Fitting a minibinder to the sheet of a DUF1579 protein

A phenylalanine lay in the middle of the site, on a sheet of strands, with valine, isoleucine and histidine side chains nearby and an arginine off to one side. This surface belonged to our target, a DUF1579 domain-containing protein, and the binder was a helical miniprotein of 66 residues. Every structure and outcome here was computed, with no measurement of affinity behind it.

The target sequence: MTRSSNVDQLNILIGEWETTVPERDVQGRTTFEWLESGGFLIQRSTVQQPDYPDSISVIGATGSDGALQQHYFDSRGVARIYDVVLKDNVLLIFRDGPDWPQRFVGHVSEDGNTIHARLERGTYPGGPLEHDFDMVYSRVRAR

The starting binder: MTVEEELAEYLRKVPPETRRAYLRRLAAQGYPVFELHYRAYLLFPDGQARRELEEIVREYARRRAR

Computed backbone of the complex, before any changes:
């Protein structure tokens, strides 16, 4: 019996979130919405502090094996591709390089209203990852 | 503004050589995600970027037809 596609699991992200990085006193906003024609999730993020980039990401399955990727672009001109896994309310977003590795590990609360995330980075491909910062997503209830 | 227009605005900020390398990776990985970015690149005013995109598309289409 076939189960929901990997893309359908992303429904738990849909909506608007207030984002914070407590360690750095940074605040922002993230939204996720479906692209109406195609099974892609569009993520947009902004940050209140002026030195942080705004970004847009396209999240969806590849055409080869259904694996999910995030295609990230920001206001600095950075472009990155991350692998995405969402399983058992754990959201993993990661890349191995080519410059330095990065990993996001987010735990979605049982009520779906909070994501507690840890971001990690290394200094070279294949090397160890160390804590970078924590991030909290809190669902916006009314707007 | 459409998502394609929004993506194009961000993509124009990416250095040209980096954009080309990125597109080659997309074309190699899969059609659905590549098609969305392809539509965004069609909005570029720069004809050289469009020609490079078209060359990448033809290259991968020939490989898949074999």
């Amino acid at each position: 019996m076939t189960r929901s596609s990997n893309v359908d699991q992303l429904n738990i992200l849909i909506g608007e979130w207030e984002t914070t990085v407590p360690e750095r006193d940074v605040q922002g906003r993230t939204t996720f919405e479906w692209l109406e024609s195609g099974g892609f999730l569009i993520q947009r993020s902004t940050v209140q502090q002026p030195d942080y980039p705004d970004s847009i990401s396209v999240i969806g399955a590849t055409g080869s094996d259904g694996a999910l990727q995030q295609h990230y672009f920001d206001s600095r001109g950075v472009a990155r591709i991350y692998d995405v896994v969402l399983k058992d309310n754990v959201l993993l977003i990661f890349r191995d390089g080519p410059d330095w590795p990065q990993r996001f590990v987010g735990h979605v609360s049982e009520d779906g209203n909070t994501i507690h995330a840890r971001l990690e980075r290394g200094t070279y491909p294949g090397g160890p990852l160390e804590h970078d910062f924590d991030m909290v997503y809190s669902r916006v209830r009314a707007r | 503004m459409t998502v394609e227009e929004e993506l194009a605005e961000y993509l124009r900020k990416v250095p040209p050589e980096t954009r080309r390398a990125y597109l080659r990776r997309l074309a190699a990985q899969g059609y659905p995600v590549f098609e969305l970015h392809y539509r965004a690149y069609l909005l570029f005013p720069d004809g050289q970027a469009r020609r490079e995109l078209e060359e990448i598309v033809r290259e991968y289409a020939r490989r898949r037809a074999r």

That phenylalanine was the target's F73, and in the starting model the binder's L7, Y10, L11, Y22 and H37 gathered around it. Each step made substitutions in the working design, the best one so far, and was judged against it.

We began with E6F. The binder's E6, on helix 1, made a salt bridge with the target's R44 and lay against I56. The predicted effect on binding was strongly unfavorable. No reliable pose emerged, probably because a phenyl ring could not replace the charge pairing with arginine.

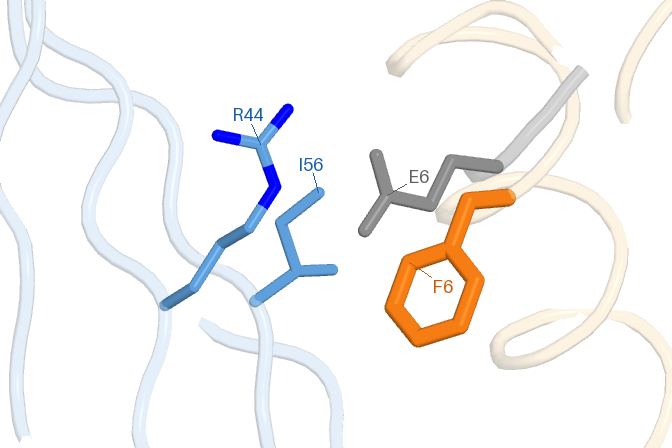
E6F overlaid on the earlier pose near R44 and I56, with the old side chain gray, the new one orange and target residues blue. Throughout, dashed lines are the polar contacts of just the one model drawn; only those that persist from model to model count as bonds in the text.

Next came L36V on helix 3, where the leucine rested on the target's L35 and V58. With this substitution, binding was likely to be comparable. The shorter valine kept L35 but no longer reached V58, a contact that appeared dispensable here. We stayed with leucine.

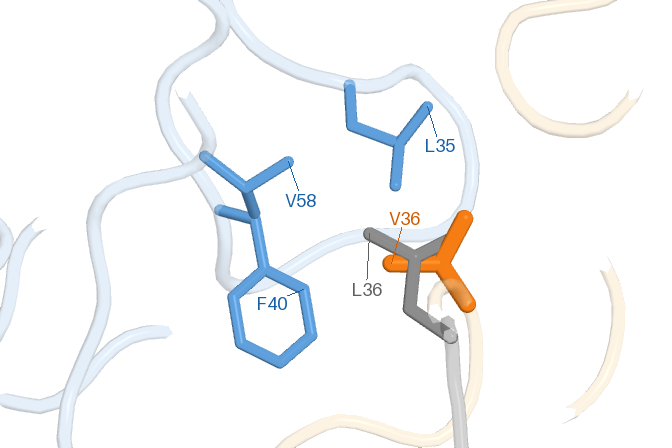
L36V beside the target's L35, F40 and V58.

The third step was L7F + Y22L. L7 sat against the target's I56, V58 and F73, while Y22, on helix 2, hydrogen-bonded to H71 and touched F73 and I81. Were the binder to take on both, the expected result would be a large loss of binding. The model found no convincing placement. Crowding at position 7 or the missing hydroxyl at 22 could each have been responsible.

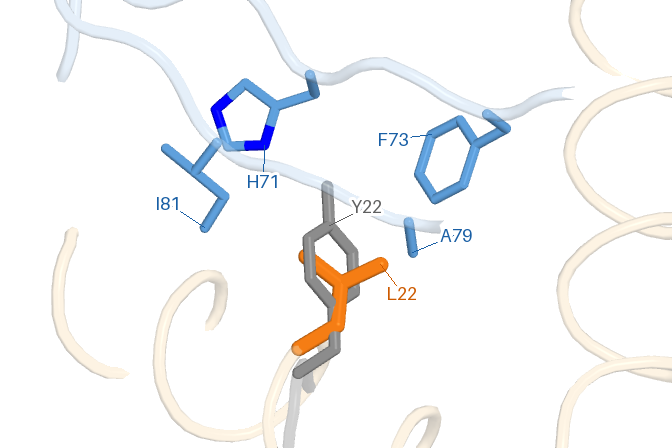
Y22L overlaid on the earlier pose near the target's H71, F73, A79 and I81.

Y31N + A49S altered two loop residues, neither in steady contact with the target. This variant's predicted binding was stronger than that of the working design. N31 grazed the target's A61, T62, Q69 and H71, while S49 made no lasting contact. The binder's V33 gained V58, but L7 lost it, L26 left H71, and Q29 lost its hydrogen bond to Q69. Perhaps the smaller residue let the loop settle differently, though neither substitution was tried alone. Both were carried forward.

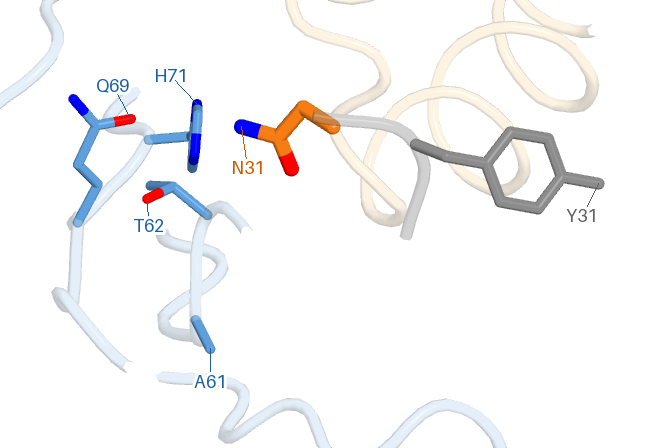
Y31N with the target's A61, T62, Q69 and H71.

With E6R we returned to the glutamate that paired with the target's R44 and touched I56. The computed effect on binding was highly unfavorable. R6 kept I56, but the salt bridge was gone. The binder's H37 also lost V58, although K13 gained a hydrogen bond to the backbone of S75. Taken with E6F, this suggested that R44 wanted an acidic partner.

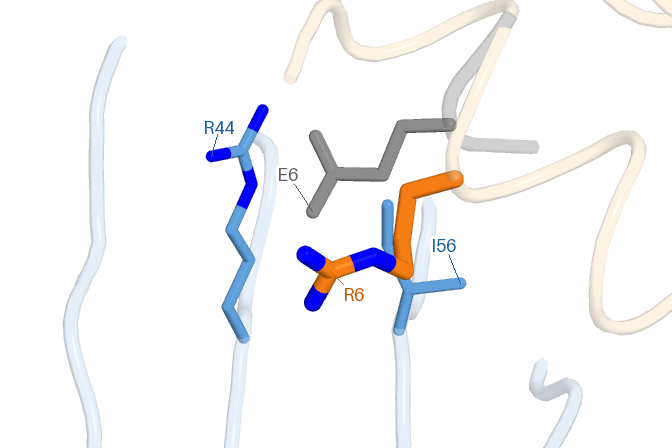
E6R beside the target's R44 and I56.

T2S changed a threonine near the binder's N terminus that had no stable contact with the target. Binding was predicted to be much the same. Serine made no steady contact either, so the missing methyl presumably mattered little, and threonine stayed.

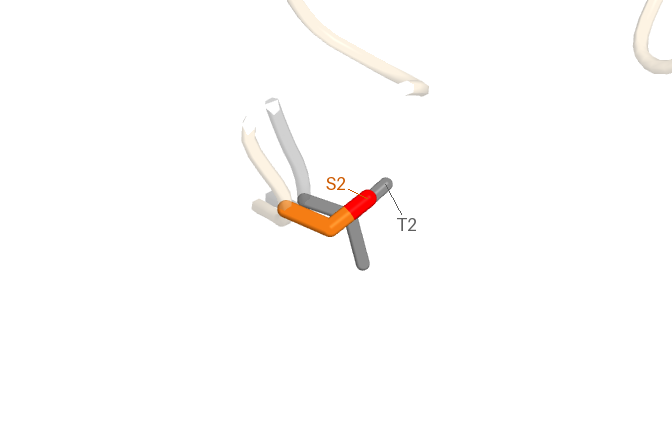
T2S, with no target residue close enough to draw.

Then came P32F, in helix 3, where the proline leaned on the target's F40. The model indicated a loss of binding. Yet F32 touched more of the target, adding I59, G60, A61 and T62, and the binder's N31 gained a hydrogen bond to Q69. V33, meanwhile, lost F40. The ring may have displaced its neighbor, or proline may have been better at starting the helix.

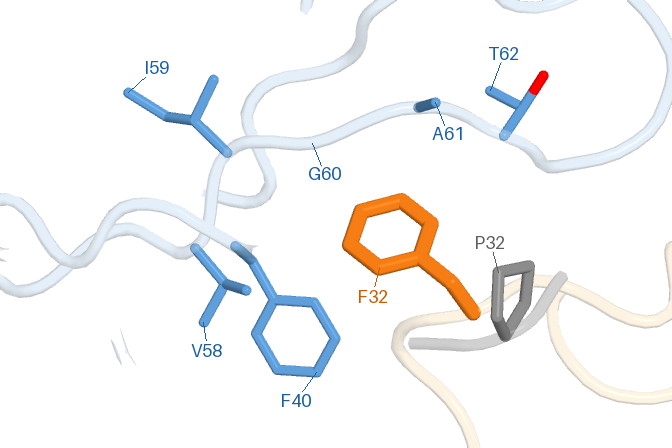
P32F among the target's F40, V58, I59, G60, A61 and T62.

In L11R + P15A, the leucine had rested on the target's F73 and the loop proline had just brushed G77. The variant's modelled binding was far weaker than the working design's, and no trustworthy pose was found. A charge in the nonpolar cluster was a plausible cause, but so was a loop loosened by losing its proline.

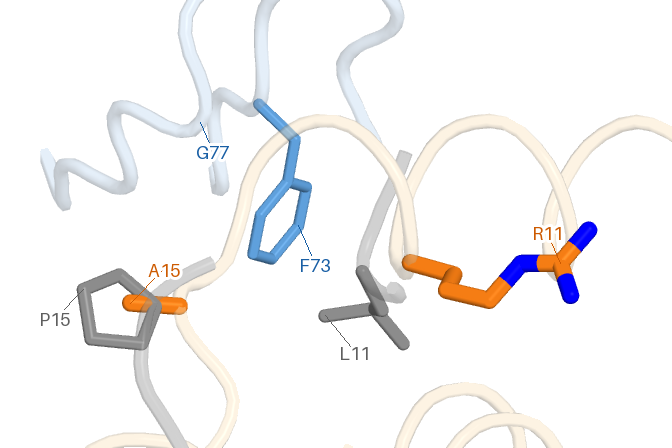
L11R + P15A overlaid on the earlier pose near the target's F73 and G77.

K13F replaced a lysine, late in helix 1, that lay against the target's S75. The prediction was sharply unfavorable for binding. F13 still touched S75, so the contacts did not explain the drop. A hydrophobic ring may simply have suited this polar edge poorly.

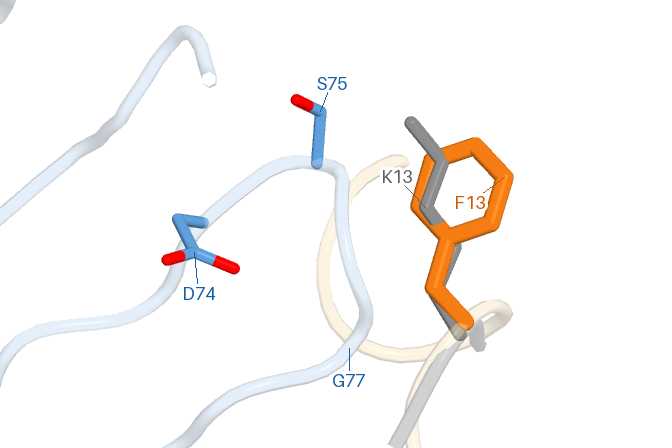
K13F near the target's D74, S75 and G77.

L11M revisited the leucine on the target's F73. If this substitution was made, binding was likely to be better. M11 kept the contact with F73, and the binder's L7 recovered V58. Methionine is nonpolar but unbranched and flexible, which may have let helix 1 seat itself more closely. It joined the working design.

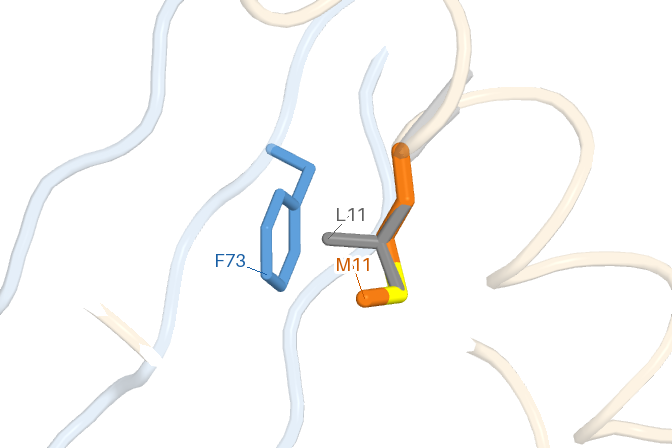
L11M beside the target's F73.

Y22E exchanged the tyrosine that hydrogen-bonded to the target's H71 and lay against F73 and I81. The expected result was a severe loss of binding. The pose shifted, E22 held no steady contact, and the binder's H37 lost V58. A short, charged side chain apparently could not cover the surface that the aromatic ring had covered.

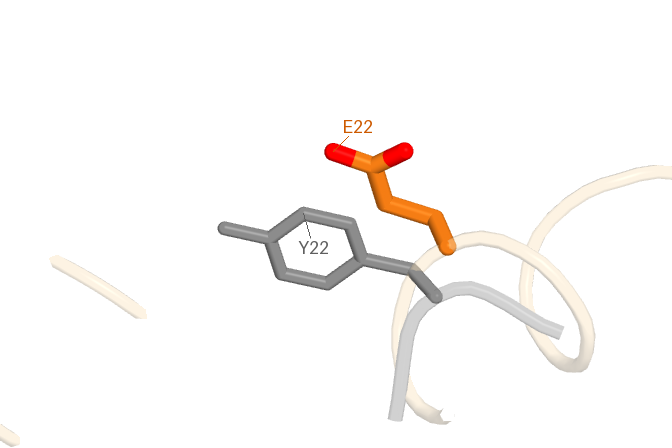
Y22E with the old binder laid onto the new pose, and no target residue close enough to draw.

E9R + H37R paired a helix 1 glutamate that had no regular target contact with the helix 3 histidine touching the target's V58, H71 and F73. Predicted binding fell far below that of the working design. Neither arginine engaged the target steadily. Losing the packing at position 37 seemed the likelier cause, although E9R could have contributed.

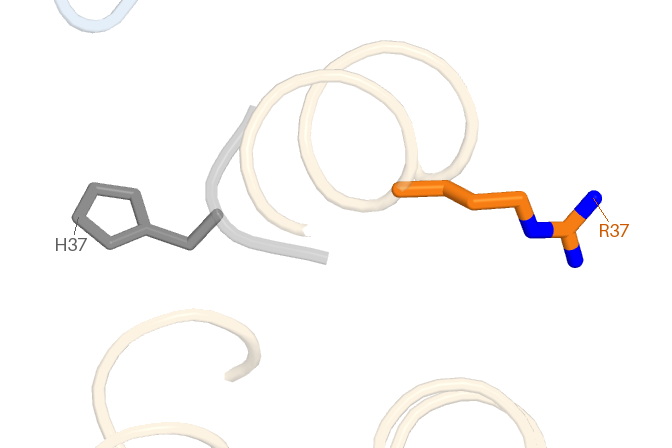
H37R with the old binder laid onto the new pose, and no target residue close enough to draw.

L7F + Y10V changed neighboring turns of helix 1. L7 lay on the target's I56, V58 and F73, and Y10 stretched across D54, S55, I56, F73, D74 and S75. The computed effect on binding was heavily unfavorable, with no dependable pose. Valine was probably too small for the tyrosine's footprint, but L7F had appeared in an earlier setback too, so the blame could not be divided.

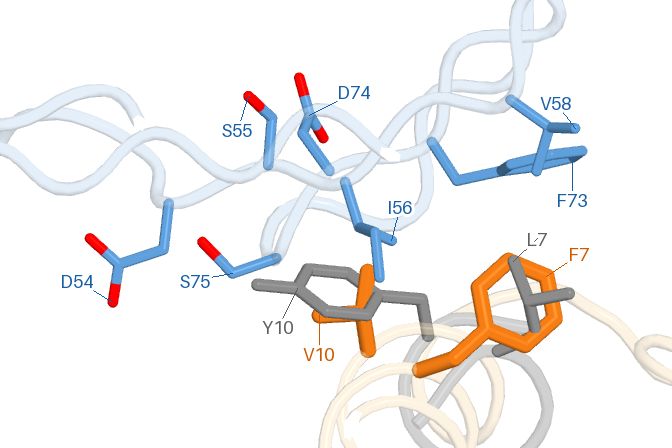
L7F + Y10V near the target's D54, S55, I56, V58, F73, D74 and S75.

G30L added a side chain to a loop glycine that only skimmed the target's T62. With it, binding was likely to be poorer. L30 found no stable contact. Glycine can adopt backbone angles that leucine resists, so the turn may have been strained.

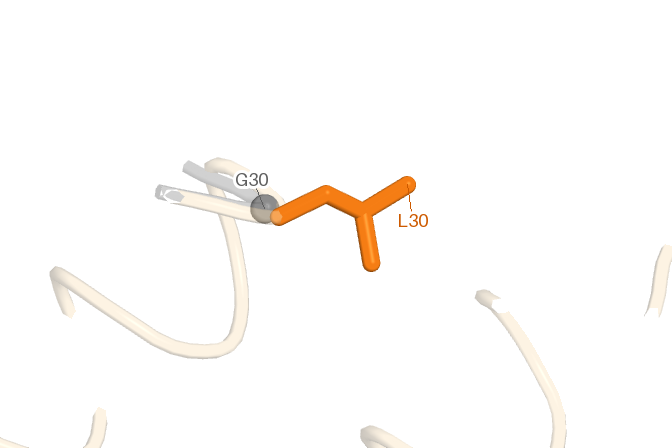
G30L, with no target residue close enough to draw.

Y10D came next, changing only the tyrosine that spanned the target's D54 to I56 and F73 to S75. Were the binder to adopt it, a major loss of binding would be expected. The model could not place the binder with confidence. Like valine, aspartate lacked the broad ring, and it may also have been repelled by the target's D54 and D74.

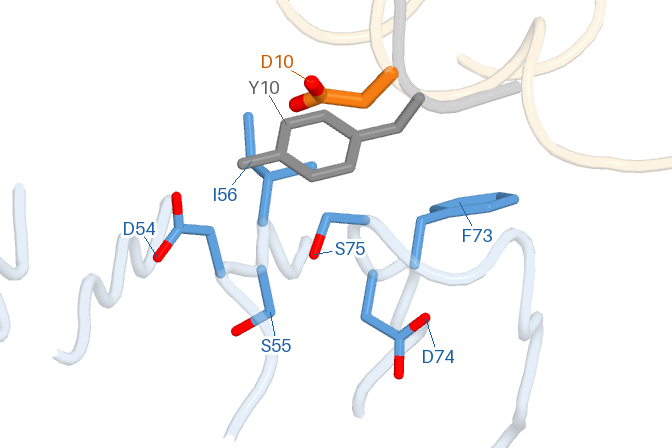
Y10D overlaid on the earlier pose near the target's D54, S55, I56, F73, D74 and S75.

L7P + R25L altered the leucine on the target's I56, V58 and F73, along with the helix 2 arginine resting on I81. This variant's computed binding was much weaker than the working design's, and its pose was unresolved. Proline inside a helix breaks the backbone hydrogen bonding, which made L7P the natural suspect, though R25L was not tested separately.

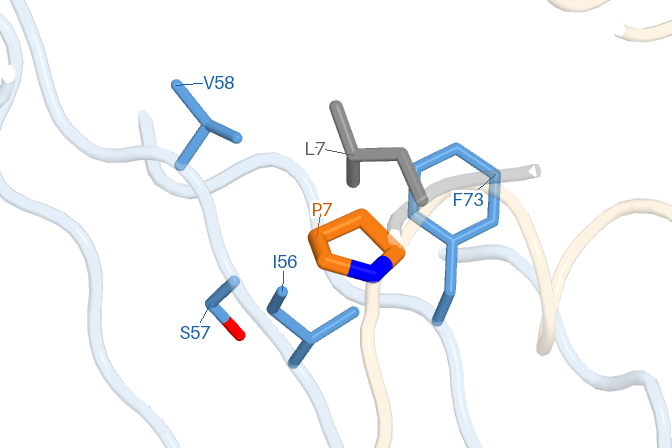
L7P overlaid on the earlier pose near the target's I56, S57, V58 and F73.

L7A + P32Q changed that same leucine and the proline, which by then touched the target's F40 and T62. The predicted effect on binding was markedly unfavorable, and no credible pose appeared. Alanine may have left a hollow over the target's I56, V58 and F73, but removing the proline had been costly before, so either could have mattered.

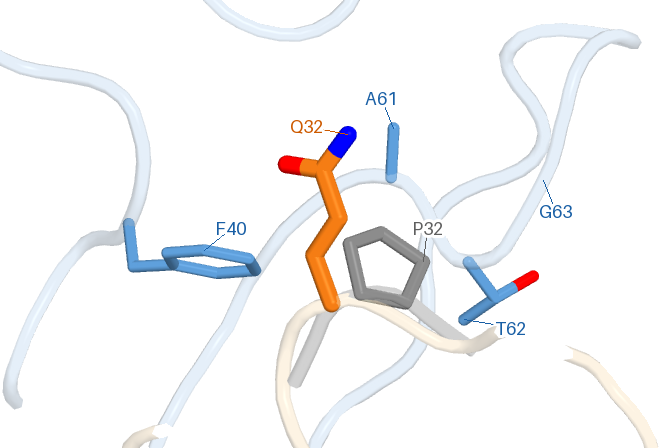
P32Q near the target's F40, A61, T62 and G63.

R25K swapped the arginine lying on the target's I81 for another basic residue. Binding was expected to be comparable. K25 touched I81 as well, suggesting that the long aliphatic stem common to both did the work. The working design kept arginine.

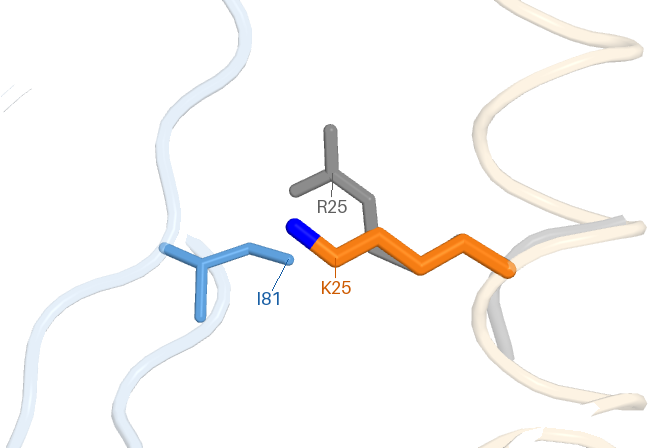
R25K beside the target's I81.

H37L replaced the histidine that touched the target's V58, H71 and F73. The modelled result was an improvement in binding. L37 kept only F73, while the binder's Y22 gained A79. A fully nonpolar side chain probably suited the phenyl ring better than histidine did, a reading consistent with the earlier arginine variant. The substitution was kept.

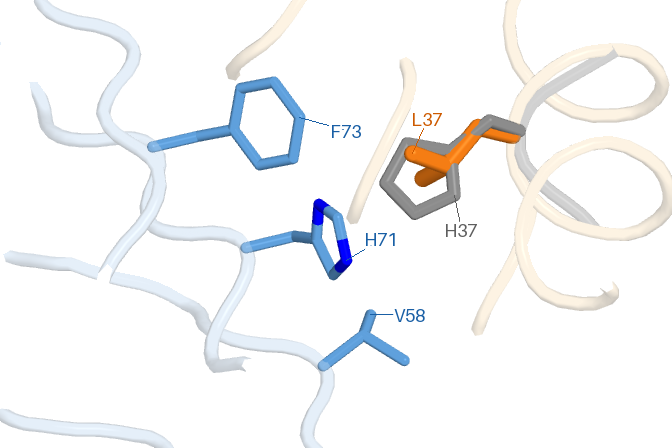
H37L with the target's V58, H71 and F73.

The best design therefore carried L11M + Y31N + H37L + A49S. Its predicted binding was far better than the starting binder's, and its interface was modelled with confidence.

The final binder: MTVEEELAEYMRKVPPETRRAYLRRLAAQGNPVFELLYRAYLLFPDGQSRRELEEIVREYARRRAR

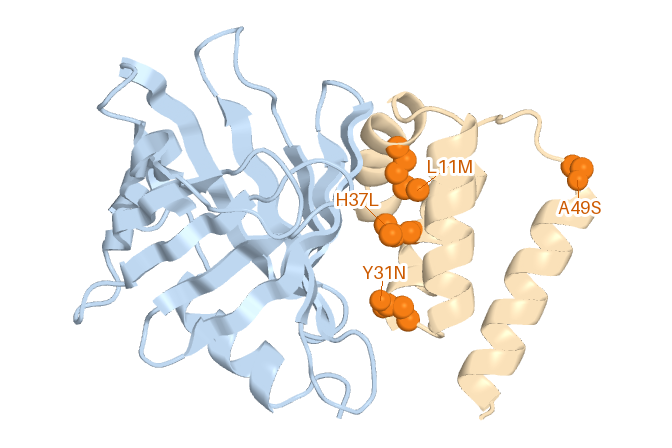
The whole final complex, with the target pale blue, the binder pale orange and the side chains that differ from the start as orange spheres.

So what did this target want? The predictions favored a nonpolar cluster around its F73, built from the binder's L7, M11 and L37 and flanked by two tyrosines. Y10 covered the stretch from the target's I56 to S75, and Y22 hydrogen-bonded to H71 while lying over A79 and I81. At the edges, they favored an acid at binder position 6 facing R44, lysine over phenylalanine at 13, and a loop leading into helix 3 with G30, P32 and, with less certainty, N31. V3, V33 and L36 covered the target's patch of L35, F40, I42 and V58. Conservative changes at binder positions 2, 25 and 36 were tolerated.

The predictions argued against removing the salt bridge, trading either tyrosine for a short acid, or adding bulk at binder positions 30 and 32. Arginine beside the target's F73 and any replacement of the binder's L7 also looked risky, although those appeared only in paired substitutions. Around F73, the computed gains came from modest changes to well-fitting nonpolar side chains, even where the new residue touched less of the target.